Editing a minibinder against a Pseudomonas recombinase

The target is a putative site-specific recombinase of the phage integrase family from Pseudomonas, or possibly one domain of it.

Target sequence: MPEESYCSYDEARQIIAALNICTAGQYRSRYKEHAGLPSNPPIFFAGKGWDCWYVFLSKAKPDLYESLSQAQIAARFLGISTQLEYVARYKEDSRLPSDPVRFYDECKSWRHFFQEDYEKAYPTYEEAKSAARRLGVHTAKEYKNRYLADKKLRSESPLLS

Starting binder sequence: MARHRFRVRPLRPIPGDDPRRYELILLGDDSDDVFTVNLLRDPDGNINAILYIDDDVIVIPQTTERRALAAAMRAIDRALA

Predicted structure:
Amino acid sequence: MPEESYCSYDEARQIIAALNICTAGQYRSRYKEHAGLPSNPPIFFAGKGWDCWYVFLSKAKPDLYESLSQAQIAARFLGISTQLEYVARYKEDSRLPSDPVRFYDECKSWRHFFQEDYEKAYPTYEEAKSAARRLGVHTAKEYKNRYLADKKLRSESPLLS
Amino acid sequence: MARHRFRVRPLRPIPGDDPRRYELILLGDDSDDVFTVNLLRDPDGNINAILYIDDDVIVIPQTTERRALAAAMRAIDRALA
């Protein structure tokens, strides 16, 4: 198997430093320059030394906020209130993660991250269908263009076809 | 068309959130790479592909979901070049 010819974790770290590979993106484009480098180090080195890309690349780990509440306060301080604003501006605070909904286990949604009150969805497809009809929507195609007018409608159409 | 082979896997919607979520699975020889894309409609009617690569995020506005996903795939191809 090719695994017998692959480098150890520490050997791979030494090789990528010697090749001046400094980012995960550079690794993806350049790992074939040395036959011992695996294509997907997080999977290949799982349980064999892998921690994160920062450690693998000999870079300082980012000091991201440990808790959701800290990140929420930081985003509010910056005046960020929507997902689009967040992705454009989160780098203004180096401790904010790029995707807090994925990063914080306790974060349920972007609405939760921004602490917005939100309407519960309609509890049944029949009620959602009735609401779509009140908006004058009769097809899934029309639904995609109109559903945002009702806070309780979701992106997946309750209408057949 | 993307330079690499991709599978598109829709993810279950998160209750209360508007974006449609997808995984773009880049098929590889010995392992696959997975990239998360959220598609979010803005007030101007654009469908924004919000593409997470490593610890970064790229926003690509398009007119349809199909175009947004295709643009995300092309952005991944460029990042790998």

All structures here are computed, and every outcome is a prediction drawn from the modelled interface, not a measurement.

What do the binder edits P19→Y and N38→W do, when both original residues graze target Q83 and N38 also brushes target W110? Predicted binding is reduced, so the starting design remains the template, the best design so far. The variant has no reliable placement on the target, perhaps because two aromatic rings crowd one patch.

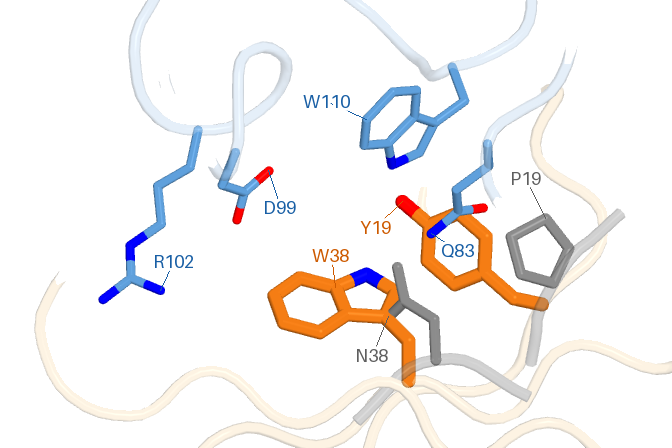
N38→W and P19→Y near target Q83 and W110, with old side chains gray, new ones orange and target residues blue. Each close-up shows one of several predicted models, with close polar atoms joined by dashes; the discussion ignores those that don't recur across predictions.

Binder Y52 rests against target D99, while binder E65 just reaches target K144. How do Y52→E and E65→K fare? The variant is predicted to bind more weakly, and its position is uncertain. Trading a ring for a negative charge beside an aspartate may be unfavorable, though neither edit is tested alone.

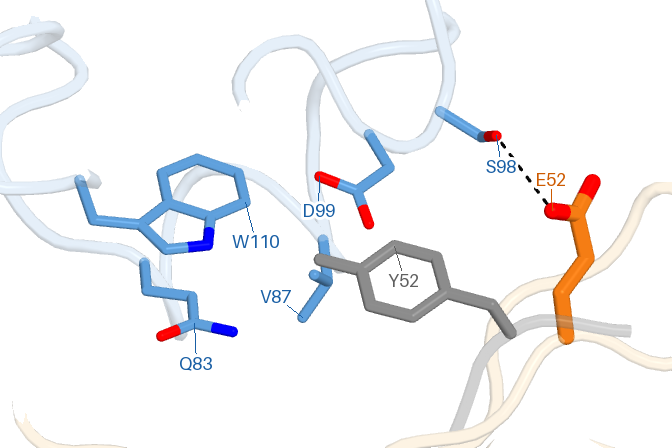
Y52→E with target Q83, S98 and D99.

The binder's G16 backbone hydrogen-bonds to target R111, and its S31 to target S39. Its R41 skims target K144 and N145, and its D55 skims target Y54, Y90 and S98. What follows from G16→W, S31→M, R41→E and D55→F? Predicted binding is reduced, with no dependable pose. Three bulky, nonpolar side chains may disturb loops that meet the target through polar groups.

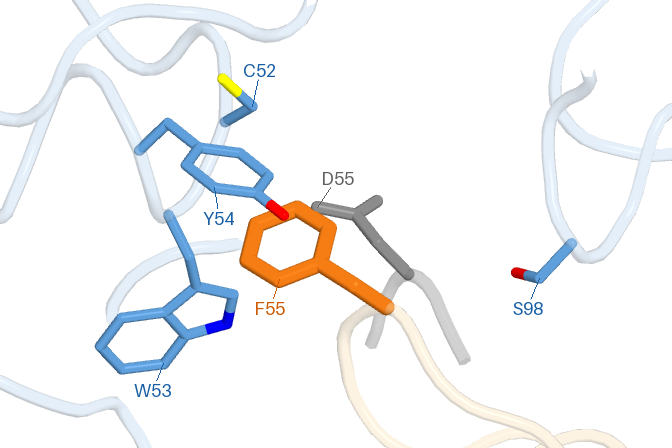
D55→F with target W53, Y54 and S98.

Binder D17 lies against target S109 and W110 and hydrogen-bonds to the W110 backbone. What if D17→H is paired with R41→D, at the light contact with target K144 and N145? Weaker binding is predicted, and the new contacts are unresolved. Histidine may replace aspartate poorly as a hydrogen-bond acceptor, but an acid at binder position 41 could also contribute.

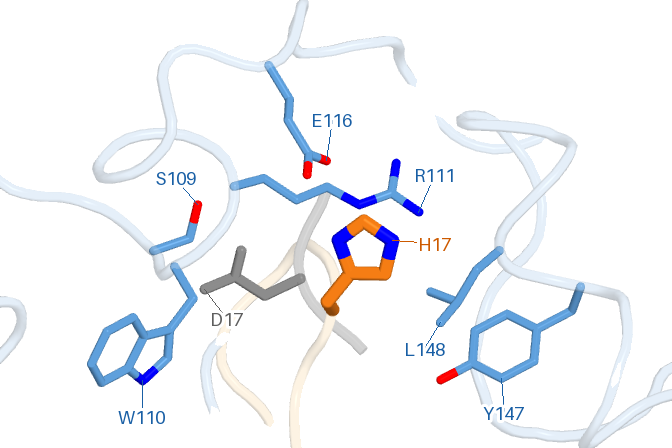
D17→H with target S109, W110 and R111.

Binder D54 forms a salt bridge with target R28, and binder I50 sits against target Q83. The binder's D42 grazes target L84, while its A79 has no stable contact. How does the design respond to D42→L, I50→Q, D54→T and A79→S? Predicted binding is greatly reduced, and no clear pose emerges. Neutral threonine cannot keep the salt bridge, which is one plausible cause.

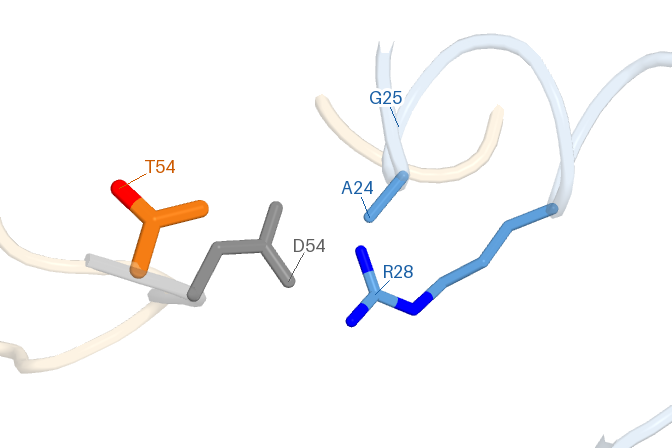
D54→T overlaid on the template's pose, with target A24, G25 and R28.

Binder D33 brushes target N40, and binder V57 nestles against target V87 and Y90. What happens when D33→N and V57→F join I50→S and D54→L, at the contacts with target Q83 and R28? This variant is predicted to bind far more weakly and cannot be placed reliably. Removing acids near the arginine may hurt, as may reshaping two nonpolar strand contacts.

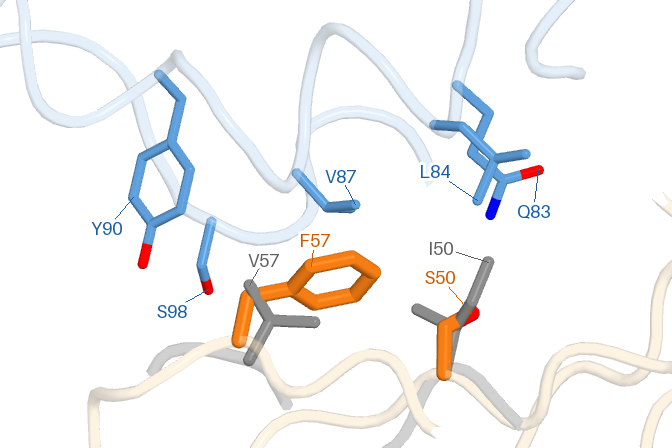
V57→F and I50→S overlaid on the template's pose, with target Q83, V87 and Y90.

What about P15→R and I47→S, where the binder's proline only skims target S109 and its isoleucine has no lasting target contact? Predicted binding is sharply reduced, with no trustworthy pose. The contacts do not explain this; the binder's own fold may be affected.

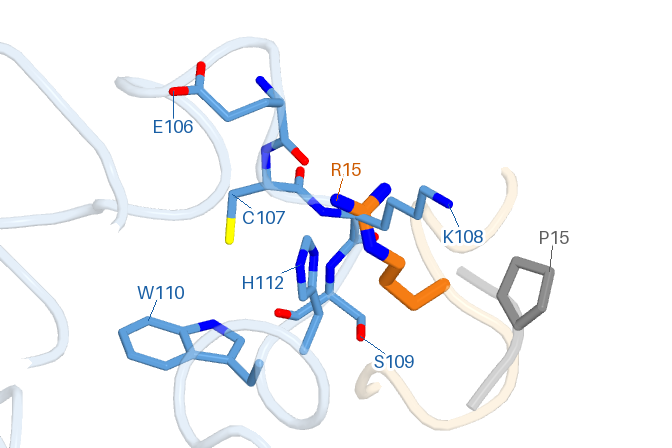
P15→R overlaid on the template's pose, with target K108, S109 and W110.

Binder G28 makes no consistent contact, and binder D33 lightly meets target N40. What do G28→L and D33→E bring? Predicted binding is improved, and both edits enter the template. E33 forms a salt bridge with target R28 and leans on target N40, while L28 grazes target S39. Glutamate's extra carbon probably brings the charge within reach of the arginine, though the leucine may share the credit.

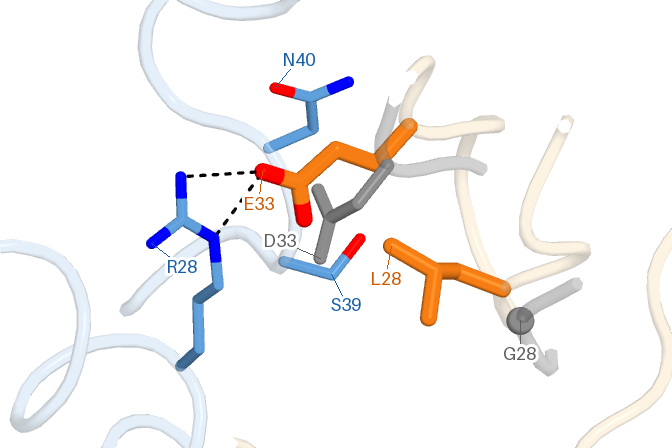
D33→E and G28→L with target R28, S39 and N40.

Binder S31 now only brushes target S39 and N40, and binder P15, D44 and A79 have no steady partners. How do P15→D, S31→G, D44→A and A79→E fare? The variant is predicted to bind more tightly and becomes the template. The G31 backbone hydrogen-bonds to target N40, and E79 rests on target G25. Binder D30 gains packing with target P38 and a backbone hydrogen bond to target S39, and binder Y52 reaches target S98. Binder E33 and I50 lose their packing against target N40 and Q83, respectively. Glycine may let the loop settle closer, but its effect is not isolated.

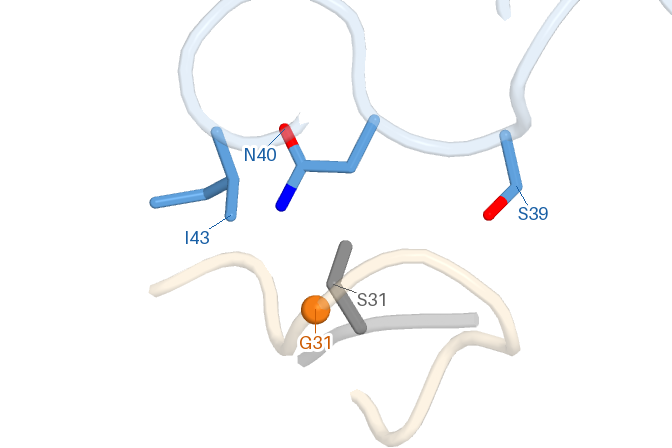
S31→G with target S39, N40 and I43.

Binder V57 fits against target V87, Y90 and S98, and binder L80 lies along target R28. What is the effect of V57→L and L80→Y? Much weaker binding is predicted, and the pose is uncertain. Either site may lack room for a larger side chain, and valine generally suits a strand better than leucine does.

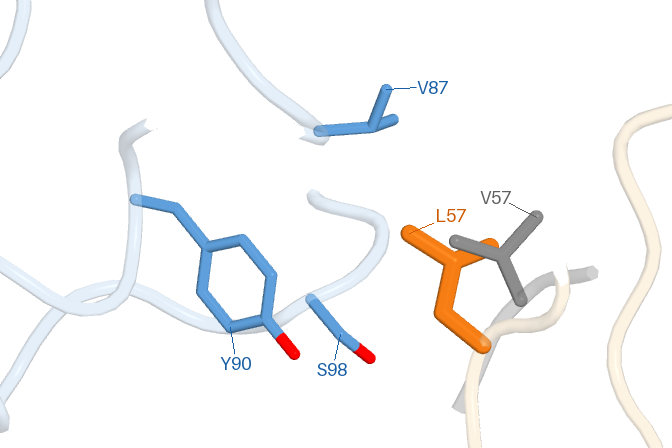
V57→L with target V87, Y90 and S98.

Binder D30 hydrogen-bonds to target Y6 and S39 and presses against target P38, S39 and F44. Binder L28 touches target S39 and N40, while binder L80 and, faintly, F35 meet target R28. What comes of L28→K, D30→P, F35→V and L80→G? Predicted binding is greatly reduced. P30 contacts target Y6 and F44 without hydrogen bonds, K28 still touches target S39, and V35 and G80 lose hold of the target. Proline has neither a carboxylate nor a backbone NH, so the lost bonds likely matter, alongside thinner packing around target R28.

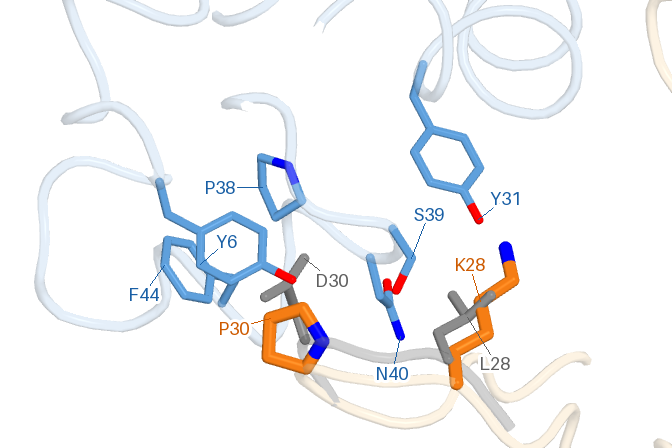
D30→P and L28→K with target Y6, S39 and F44.

The binder's D29 backbone hydrogen-bonds to target S39, its N38 grazes target Q83, and its A2 and M73 lack stable contacts. What do A2→I, D29→P, N38→Q and M73→K do? Tighter binding is predicted, and all four are carried forward. Q38 hydrogen-bonds to target Q83 and P29 rests on target S39, while I2 and K73 remain unengaged. Binder D17 loses a bond to the target R111 backbone, and binder Y52 its packing with target S98. Glutamine may supply reach without tryptophan's bulk, and proline may steady the loop.

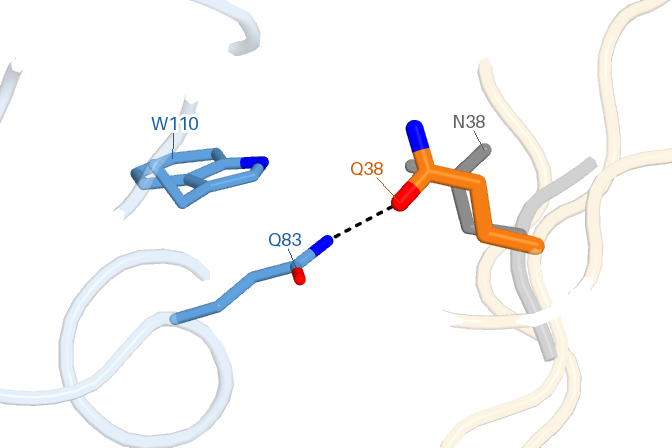
N38→Q with target Q83 and W110.

Binder E33 salt-bridges to target R28, which binder F35 brushes. Binder L28 sits on target S39, and binder V57 on target V87, Y90 and S98. How do L28→Q, E33→W, F35→E and V57→M turn out? The variant is predicted to bind far more weakly. W33 lies against target R28 and N40 without a salt bridge, Q28 only skims target S39, E35 has no steady contact, and M57 loses target S98. Binder D30, D55 and D56 also lose hydrogen bonds. New bonds from binder D17 to target S155 apparently cannot offset these losses.

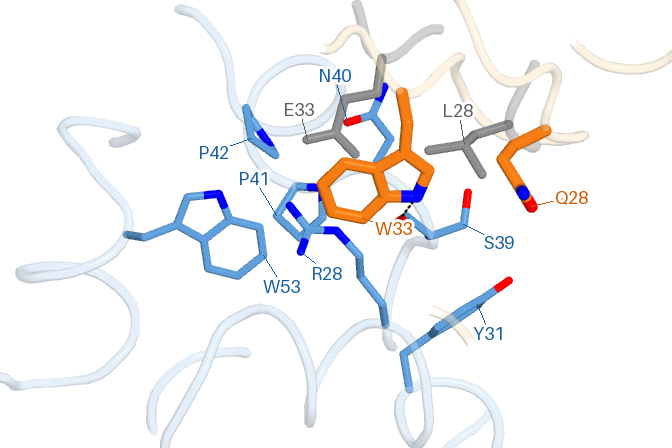
E33→W and L28→Q with target R28, S39 and N40.

What happens with F6→M and T36→S, at two binder strand positions without stable target contacts? Predicted binding is improved, and the template takes both edits. Neither new residue engages the target, but binder D17 regains packing with target S109 and W110 and its bond to the W110 backbone, while binder V57 loses target S98. The benefit is presumably indirect, perhaps a small shift in how the binder sits.

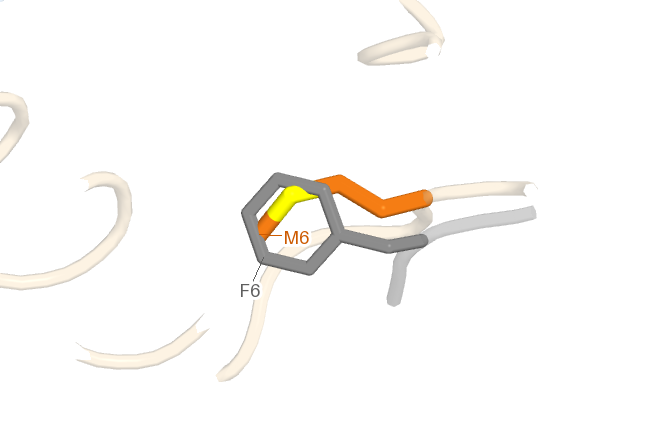
F6→M, with no target residue close enough to be drawn.

Binder D17 hydrogen-bonds to the backbone of target W110 and R111, and binder P19 grazes target Q83 and W110. The binder's G31 backbone bonds to target N40, while its Y52 bonds to target Q83 and covers target S98 and D99. What do D17→I, P19→Y, G31→W and Y52→R produce? Predicted binding is greatly reduced, leaving no reliable pose. Several hydrogen-bonding sites change together, and any could account for the loss.

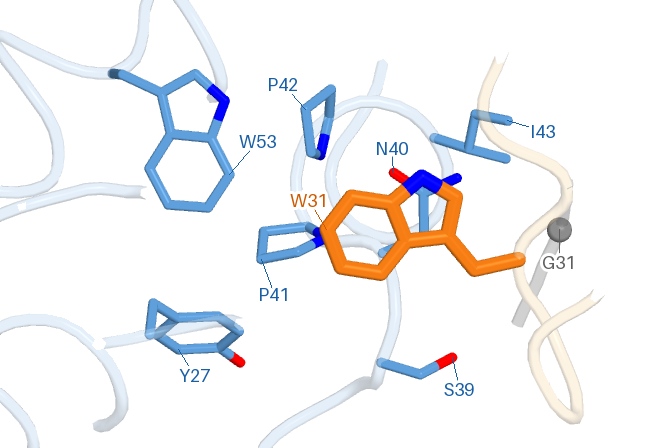
G31→W overlaid on the template's pose, with target S39, N40 and I43.

The best design overall carries A2→I, F6→M, P15→D, G28→L, D29→P, S31→G, D33→E, T36→S, N38→Q, D44→A, M73→K and A79→E. Its interface is confidently modelled, and it is predicted to bind far more tightly than the starting design.

Its sequence: MIRHRMRVRPLRPIDGDDPRRYELILLLPDGDEVFSVQLLRDPAGNINAILYIDDDVIVIPQTTERRALAAAKRAIDRELA

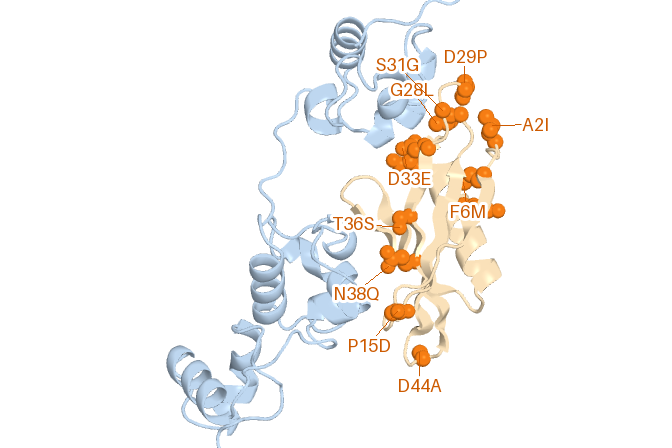
The whole final complex, with the target pale blue, the binder pale orange and side chains that differ from the start as orange spheres.

The predictions favor a binder loop that follows target P38, S39 and N40 closely, with L28 and P29 for packing, D30 for hydrogen bonds, and G31 and D32 bonding through their backbones. Around target R28 they favor the binder acids E33 and D54, backed by nonpolar F35 and L80. Target Q83 suits hydrogen-bonding partners such as binder Q38 and Y52, the backbone of target W110 and R111 suits binder D17, and target Y90 and K91 suit binder D56. The binder's aliphatic L40, I50, V57 and V59 cover the target helix from Q83 to Y90. Because edits always come in groups, single-position lessons are inferences, but the predictions disfavor designs that remove the acids at binder positions 17, 30, 33 or 54, put bulk at 31, place a charge at 52, or enlarge V57.